# A helical minibinder for a bacterial NYN domain-containing protein

A tyrosine sits on a helical face of this bacterial NYN domain-containing protein, with nonpolar side chains and charged ones among its neighbours. That face is the site for an 81-residue minibinder with four helices. All structures and binding outcomes here are computational predictions, with no laboratory measurement behind them.

Target sequence: MNSKENNFAYIDGQNLNLGVKSLGWVLDMKRFRIYLREKYGISRAYYFVGFVAEYQRMYNAFQEYGYTMAFKPVLDNEERKGNVDADLVLRAMIDFHENKFDKFVIVTSDGDFYSLVDYFNSKNKLKSVISPYFKTCSSLLKRTAKEKLVFLDNLKEKLEYKRKSTA

Starting design: QKKPTKKQRKKLEKLLKPFEKSLKKAIKLGKPTKKVRKDVKELVDAFKEYDPGAIRVLKFIAKSPDLSDELRGLFKRIINQ

Co-folded model of the target and the binder:
Amino acid sequence: MNSKENNFAYIDGQNLNLGVKSLGWVLDMKRFRIYLREKYGISRAYYFVGFVAEYQRMYNAFQEYGYTMAFKPVLDNEERKGNVDADLVLRAMIDFHENKFDKFVIVTSDGDFYSLVDYFNSKNKLKSVISPYFKTCSSLLKRTAKEKLVFLDNLKEKLEYKRKSTA
Amino acid sequence: QKKPTKKQRKKLEKLLKPFEKSLKKAIKLGKPTKKVRKDVKELVDAFKEYDPGAIRVLKFIAKSPDLSDELRGLFKRIINQ
Repeated sequence: MNSKENNFAYIDGQNLNLGVKSLGWVLDMKRFRIYLREKYGISRAYYFVGFVAEYQRMYNAFQEYGYTMAFKPVLDNEERKGNVDADLVLRAMIDFHENKFDKFVIVTSDGDFYSLVDYFNSKNKLKSVISPYFKTCSSLLKRTAKEKLVFLDNLKEKLEYKRKSTA
Repeated sequence: QKKPTKKQRKKLEKLLKPFEKSLKKAIKLGKPTKKVRKDVKELVDAFKEYDPGAIRVLKFIAKSPDLSDELRGLFKRIINQ
């Protein structure tokens, strides 16, 4: 296969999961990994999530699908939302300065990432911002990413986990 | 376009890894260390000089809930000087 670009994706795991779940469908994570490779030339897909021991089987499955799991250590073991934002930003900044990727993809609807998106866009390194849904996506991300912003809800037919028909 | 040169990007690379390491240690300890203070200052100074667009990215890191209030205050003070 003749790929011209070698791109990295940085996935805000909880934001993605909750965002698609709120739409009433389930993202097929295996299909999504293939989609990232085929559409965006993703050779490395980081999945950032707080480590929860009960989810070990899911983490193993994601690794088998081709995600690189980036776990936040459970420092306080609180019931707070797993916030992995700093880890994602640091990894992306280091990878960029080490010239590990041609273009940057981020998967989130969280407007707090607008500064990272704007930074990579200003360097001509932004390939895409992938968000679950237009109406729940931050207005900051919309303004920053513009035409490079893509919504998973528009891709449901391709990316939905298939369940038994109840027809 | 305010893009750093290849040489300046290499210098930034050499500052980012020690910063990541010392930041994670300071987060684990729940307070600033002498090492993270030095690493943040060196990184902020380099970004201000070579790539000022990155300062807003550092401000995002400073807002992380993983940072203790004291560590967050350190970041804000260094960035704003």

At the start, binder helix 3 lies across the target's Val89, Leu90, Met93, Leu116 and that tyrosine, Tyr119. Helix 1 follows the target from Leu90 to Asn99. Each mutant is made from the running best and compared with it, and its substitutions carry forward only if it ranks higher.

## The polar rim and the Tyr119 patch

The first mutant combines Glu13Asp, Glu20Asp, Ile27Leu and Asp51Ser, and it ranks far lower than the start. It cannot be placed reliably on the target. Binder Glu20 and Asp51 originally form salt bridges with target Arg91 and Lys123. Shortening one acid and removing the other could break both, but the individual effects cannot be separated.

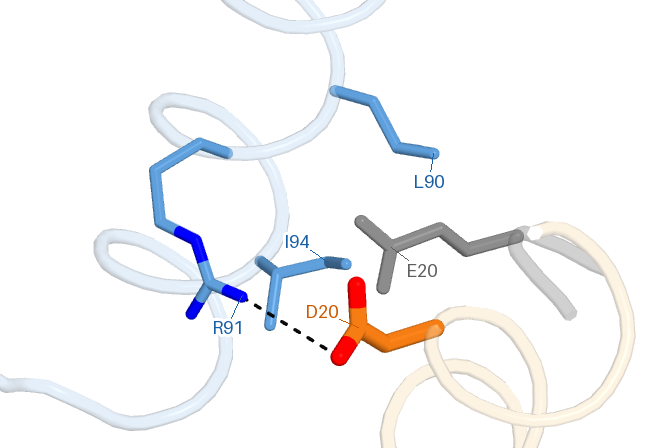
Glu20Asp, with the old side chain in gray, the new one in orange and target Leu90, Arg91 and Ile94 in blue. Only one of the repeated predictions is pictured each time, with dashes for its possible hydrogen bonds; the discussion ignores those that don't recur across predictions.

Gly53His, in helix 3, improves predicted binding and becomes the running best. Glycine only grazes target Tyr119, whereas histidine rests against Tyr119 and Asp118 and hydrogen-bonds to Asp118 and Ser122. A polar ring seems well suited to this meeting of aromatic and polar surfaces.

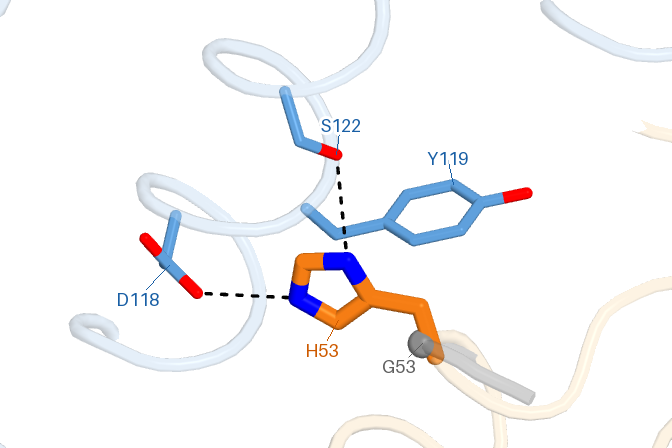
Gly53His beside target Asp118, Tyr119 and Ser122.

With Lys2Arg, Phe47Leu, Ala54Leu and Val57Thr together, predicted binding is greatly reduced. Binder positions 2 and 47 lose steady contact with the target. Leu54 reaches target Met93, but Thr57 keeps only Leu116, giving up Met93 and Tyr119. Binder Phe60 also trades Asp85 and Val89 for Tyr114 and Ser115. Disturbed nonpolar packing is a plausible cause, though no single substitution can be blamed.

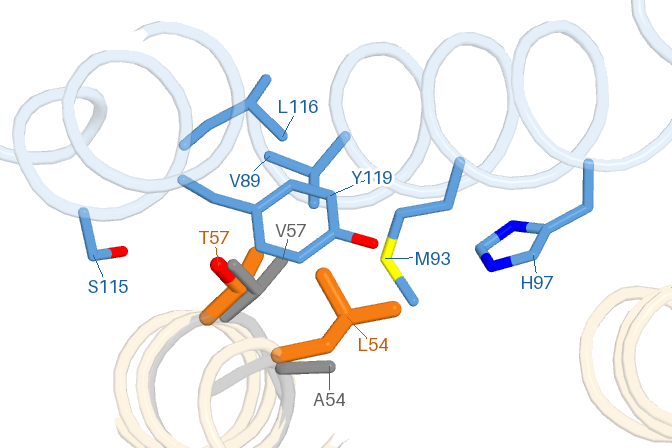
Val57Thr and Ala54Leu with target Met93, Leu116 and Tyr119.

Arg56Lys leaves predicted binding essentially unchanged and is not kept. The arginine in helix 3 forms a salt bridge with target Asp118, while the lysine merely brushes Ser115. The bridge appears dispensable, perhaps because water competes well for both charges.

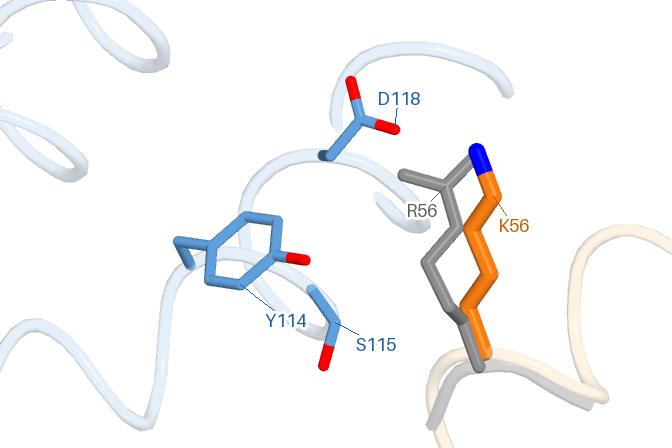
Arg56Lys near target Tyr114, Ser115 and Asp118.

Ala54Leu on its own ranks far lower. Like alanine, the leucine lies against target Tyr119, but it also extends to His97, which binder Phe47 no longer touches. In this arrangement of the helices, the added bulk may crowd out a useful neighbour.

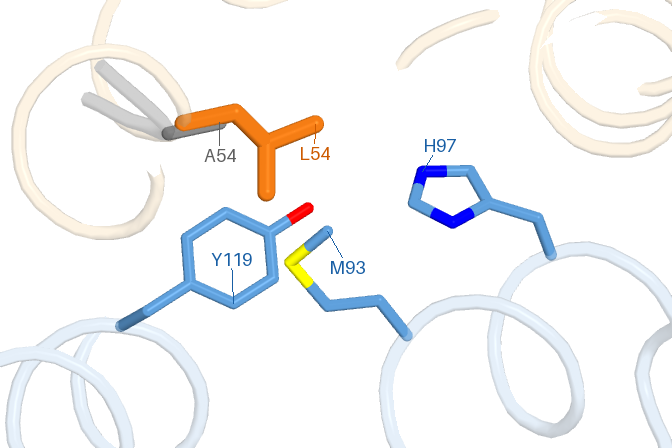
Ala54Leu with target Met93, His97 and Tyr119.

A mutant carrying Arg9Ala, Glu13Asp, Glu20Asp and Val57Ala is predicted to bind much worse. Binder position 9 loses its hydrogen bonds to target Asn99 and the Phe96 backbone. Position 20 exchanges its salt bridge with Arg91 for a place near the like-charged Asp87, and position 57 falls short of Met93. A new salt bridge from binder Lys63 to target Asp112 apparently cannot compensate.

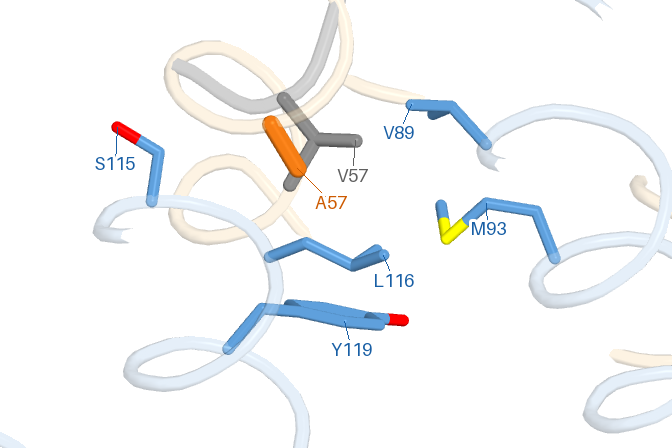
Val57Ala with target Val89, Met93, Leu116 and Tyr119.

Pairing Ile27Asp with Asp51Trp sharply reduces predicted binding. No dependable complex emerges, so only the old contacts offer clues. Binder Ile27 is marginal to the interface, but the loop residue Asp51 hydrogen-bonds to target Tyr119 and pairs with Lys123. A bulky, neutral tryptophan cannot make that salt bridge, although the new acid at 27 might also unsettle helix 1.

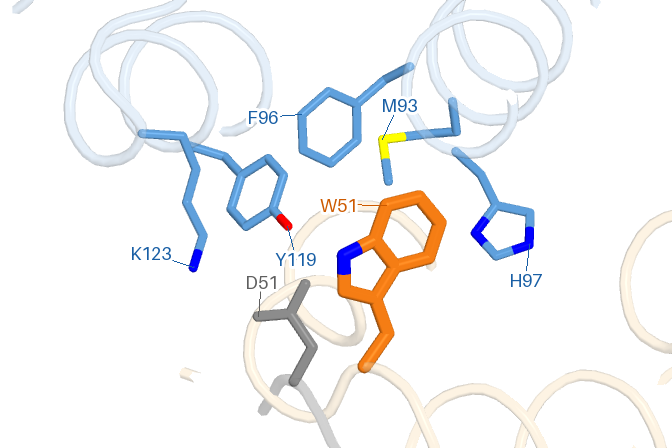
Asp51Trp near target Phe96, His97, Tyr119 and Lys123.

Val57Ala alone ranks far below the running best. Valine spans target Met93, Leu116 and Tyr119, while alanine retains only Leu116, and binder His53 no longer rests against Asp118. This isolates position 57 and suggests that valine's branched side chain fills a nonpolar hollow too large for a methyl group.

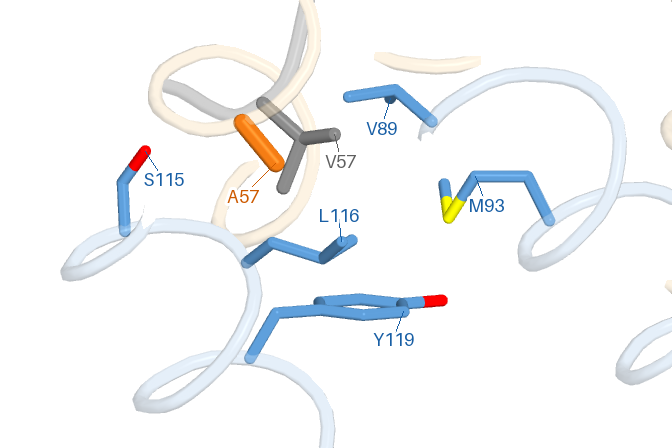
Val57Ala facing target Met93, Ser115, Leu116 and Tyr119.

## The flanks around Asn83 and Phe96

Pro65Ser, in helix 4, ranks about the same, so proline stays. Its contact with target Asn83 gives way to a backbone hydrogen bond with Arg80. One peripheral interaction seems to replace another of similar value.

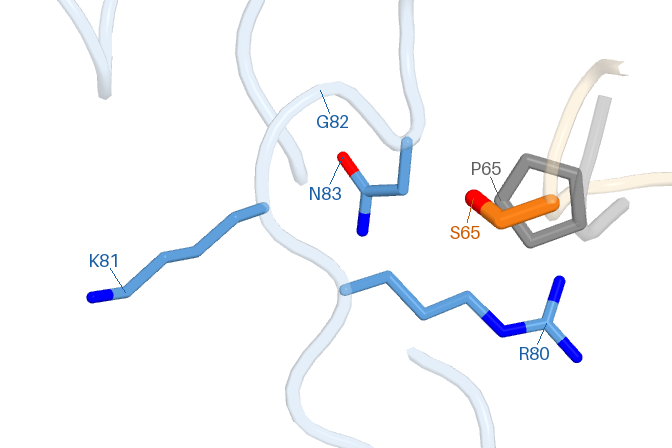
Pro65Ser alongside target Arg80, Lys81, Gly82 and Asn83.

Arg9Ser with Ile61Phe is predicted to bind worse. Binder Ser9 lacks arginine's hydrogen bonds to target Phe96 and Asn99 and scarcely reaches His97. Phe61 keeps isoleucine's contacts with target Val89 and Leu90 and adds Ala86, while binder Asp66 comes near the like-charged Asp85. The lost reach at 9, the extra bulk at 61 or both could be responsible.

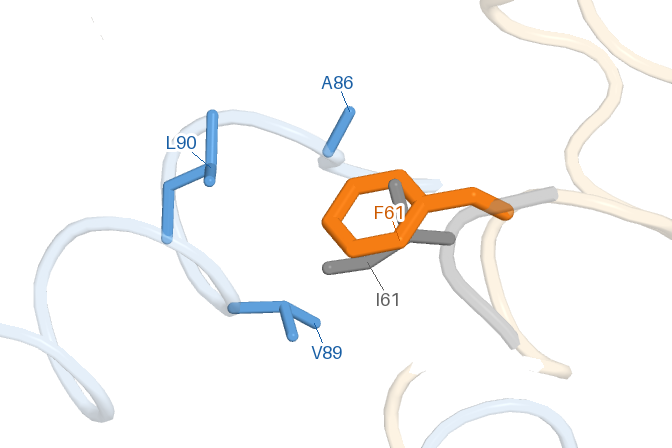
Ile61Phe against target Ala86, Val89 and Leu90.

Arg9Lys and Arg56Lys together rank higher, and both enter the running best. Binder Lys9 preserves arginine's hydrogen bonds to target Asn99 and the Phe96 backbone, along with its packing against Phe96 and His97. Lys56 again gives up the Asp118 salt bridge. Since Arg56Lys alone is neutral, the gain probably involves Lys9, by itself or in combination, but the contacts do not show why.

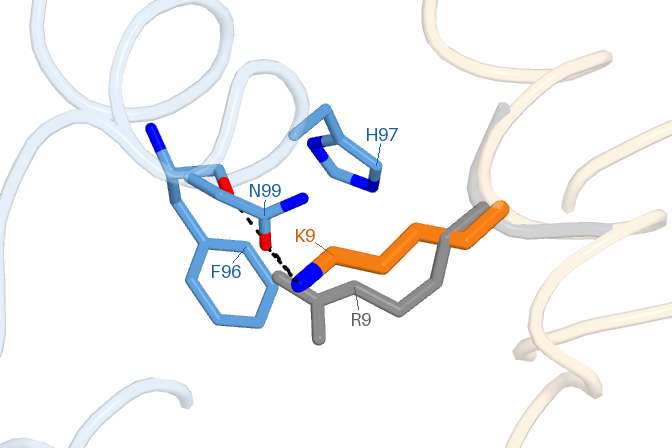
Arg9Lys beside target Phe96, His97 and Asn99.

Lys9Arg plus Leu12Met reduces predicted binding. The restored arginine now engages only target Asn99, leaving Phe96 and His97. Binder Met12 touches His97 as leucine does, but its neighbour Glu13 loses that contact. The result fits a preference for lysine at 9, though methionine may share the cost.

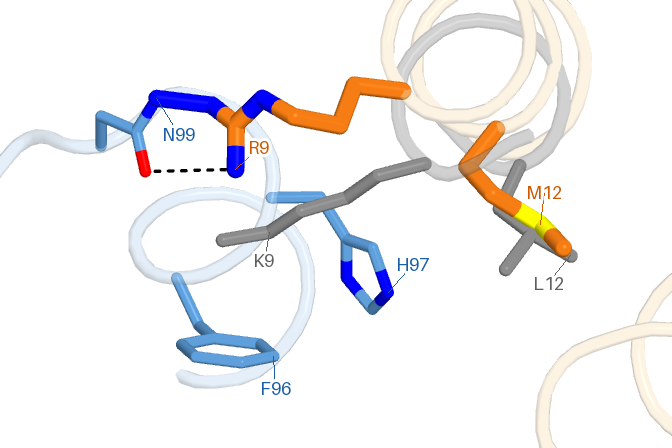
Lys9Arg and Leu12Met with target Phe96, His97 and Asn99.

## Binder helices 3 and 4

Arg77Leu, in helix 4, ranks lower. Neither side chain holds a stable contact with the target, so direct interactions do not explain the drop. An effect on the binder's own structure is possible.

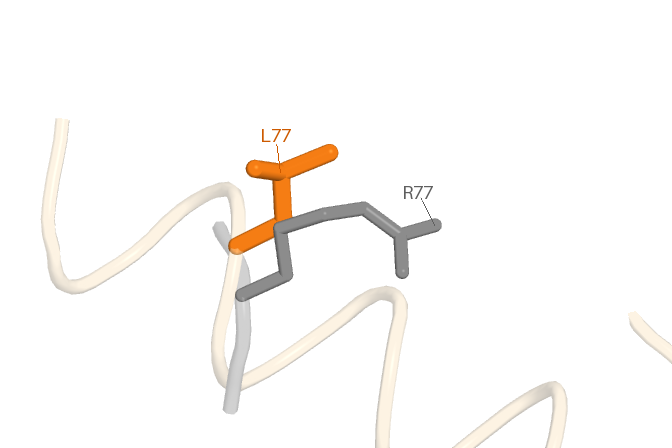
Arg77Leu, with no target residue near enough to draw.

The combination of Gln1Met, Ala54Leu, Ser68Trp and Phe75Leu is predicted to bind better and becomes the running best. Unlike glutamine, binder Met1 settles against target Phe96 and His97. Leu54 lies on Tyr119, while positions 68 and 75 still have no lasting target contact.

The binder also shifts. Its Lys9 loses its packing and its bond to Asn99, and helix 4 now covers target Leu90, Ile94 and His97 in place of helix 1. The new arrangement may make room for Leu54, which is so costly alone, but no one substitution can take the credit.

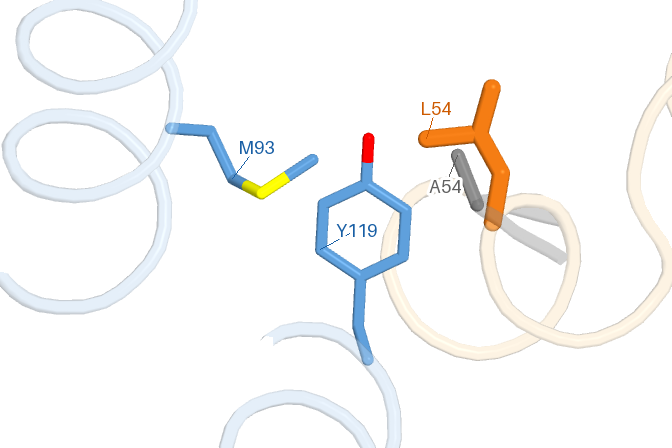
Ala54Leu next to target Met93 and Tyr119.

With Leu54Lys and Ile61Met, predicted binding is much reduced. Binder Lys54 stays against target Tyr119 and adds hydrogen bonds to it and His97. Met61 adds Met93 to its contacts with Val89 and Leu90. However, binder Arg77, at the interface since the shift, stops packing against His97. Partly burying a charge or immobilizing a flexible methionine may cost more than the new contacts return.

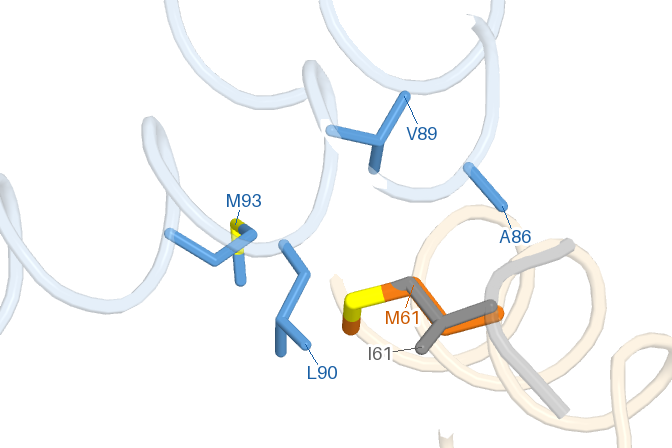
Ile61Met with target Ala86, Val89, Leu90 and Met93.

The mutant with Asp51Glu, Phe60Leu, Leu67Pro and Arg77Trp ranks far lower. Its placement is too uncertain to assign contacts. In the running best, binder Asp51 pairs with target Lys123, Phe60 covers the patch around Val89, Leu67 meets Ala86, Asp87 and Leu90, and Arg77 hydrogen-bonds to the His97 backbone. Proline could distort helix 4, but every substitution here alters an interface residue.

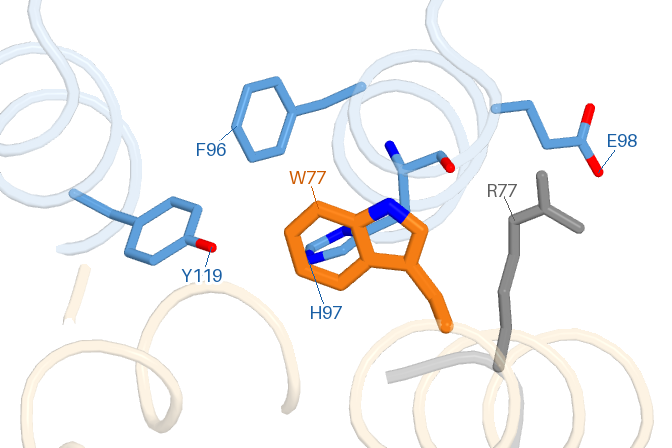
Arg77Trp, overlaid on the earlier design's pose, with target Phe96, His97, Glu98 and Tyr119.

Val57Gln is predicted to bind worse. Glutamine keeps target Met93 and Leu116 and hydrogen-bonds to the side chain and backbone of Ser115, but it loses Tyr119. Binder His53 also loses its hydrogen bond to Asp118 and its packing against Ser122. The new polar bonds seem a poor exchange for valine's compact, nonpolar fit.

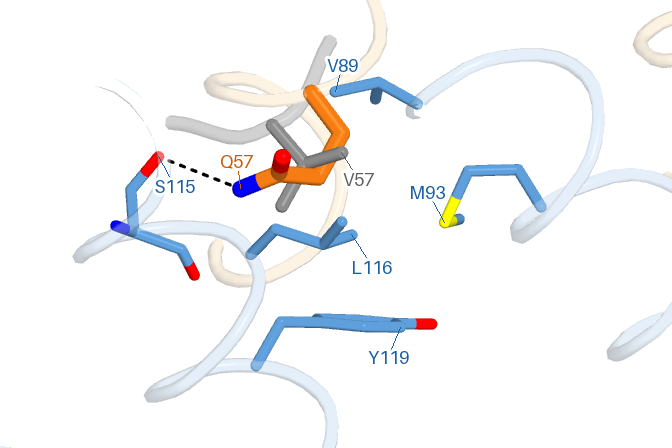
Val57Gln among target Met93, Ser115, Leu116 and Tyr119.

## The whole interface

The best design overall carries Gln1Met, Arg9Lys, Gly53His, Ala54Leu, Arg56Lys, Ser68Trp and Phe75Leu. It ranks far higher than the start, and its interface is predicted with confidence.

Final design: MKKPTKKQKKKLEKLLKPFEKSLKKAIKLGKPTKKVRKDVKELVDAFKEYDPHLIKVLKFIAKSPDLWDELRGLLKRIINQ

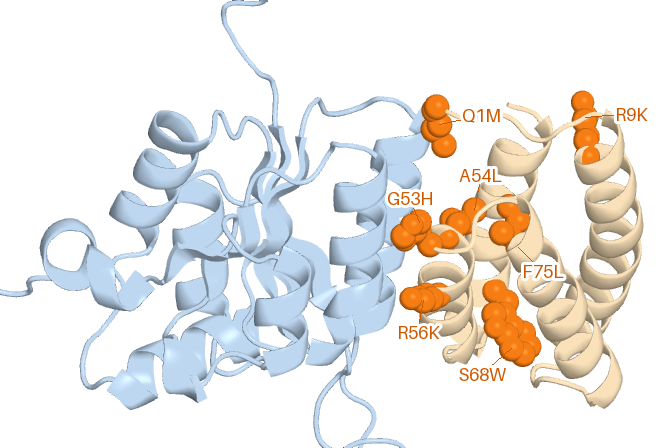
The final complex, with the target in pale blue, the binder in pale orange and side chains that differ from the start as orange spheres.

The predictions favor a nonpolar face on binder helix 3 with polar partners at its edge. The clearest evidence supports valine at 57, against target Met93, Leu116 and Tyr119, and histidine at 53, beside Asp118 and Tyr119. Binder Phe60 and Ile61 cover the area around target Val89, and Asp51 supplies an acid for Lys123. These look worth keeping, although they are only ever changed alongside other positions.

In the final arrangement, binder Leu67, Leu74 and Ile78 extend the nonpolar surface along the target from Ala86 to His97. Binder Met1 and Arg77 flank His97, and Asp66 pairs with target Lys72. Lysine at 9 appears favored while helix 1 faces the target, and leucine at 54 is part of an improvement only with the substitutions that accompany the shift.

The predictions disfavor a smaller or more polar side chain at 57, and leucine at 77. Less directly, they argue against removing the acid at 51, placing a charge at 54 or putting proline at 67. Added hydrogen bonds appear to help on this target when the nonpolar packing around them stays intact.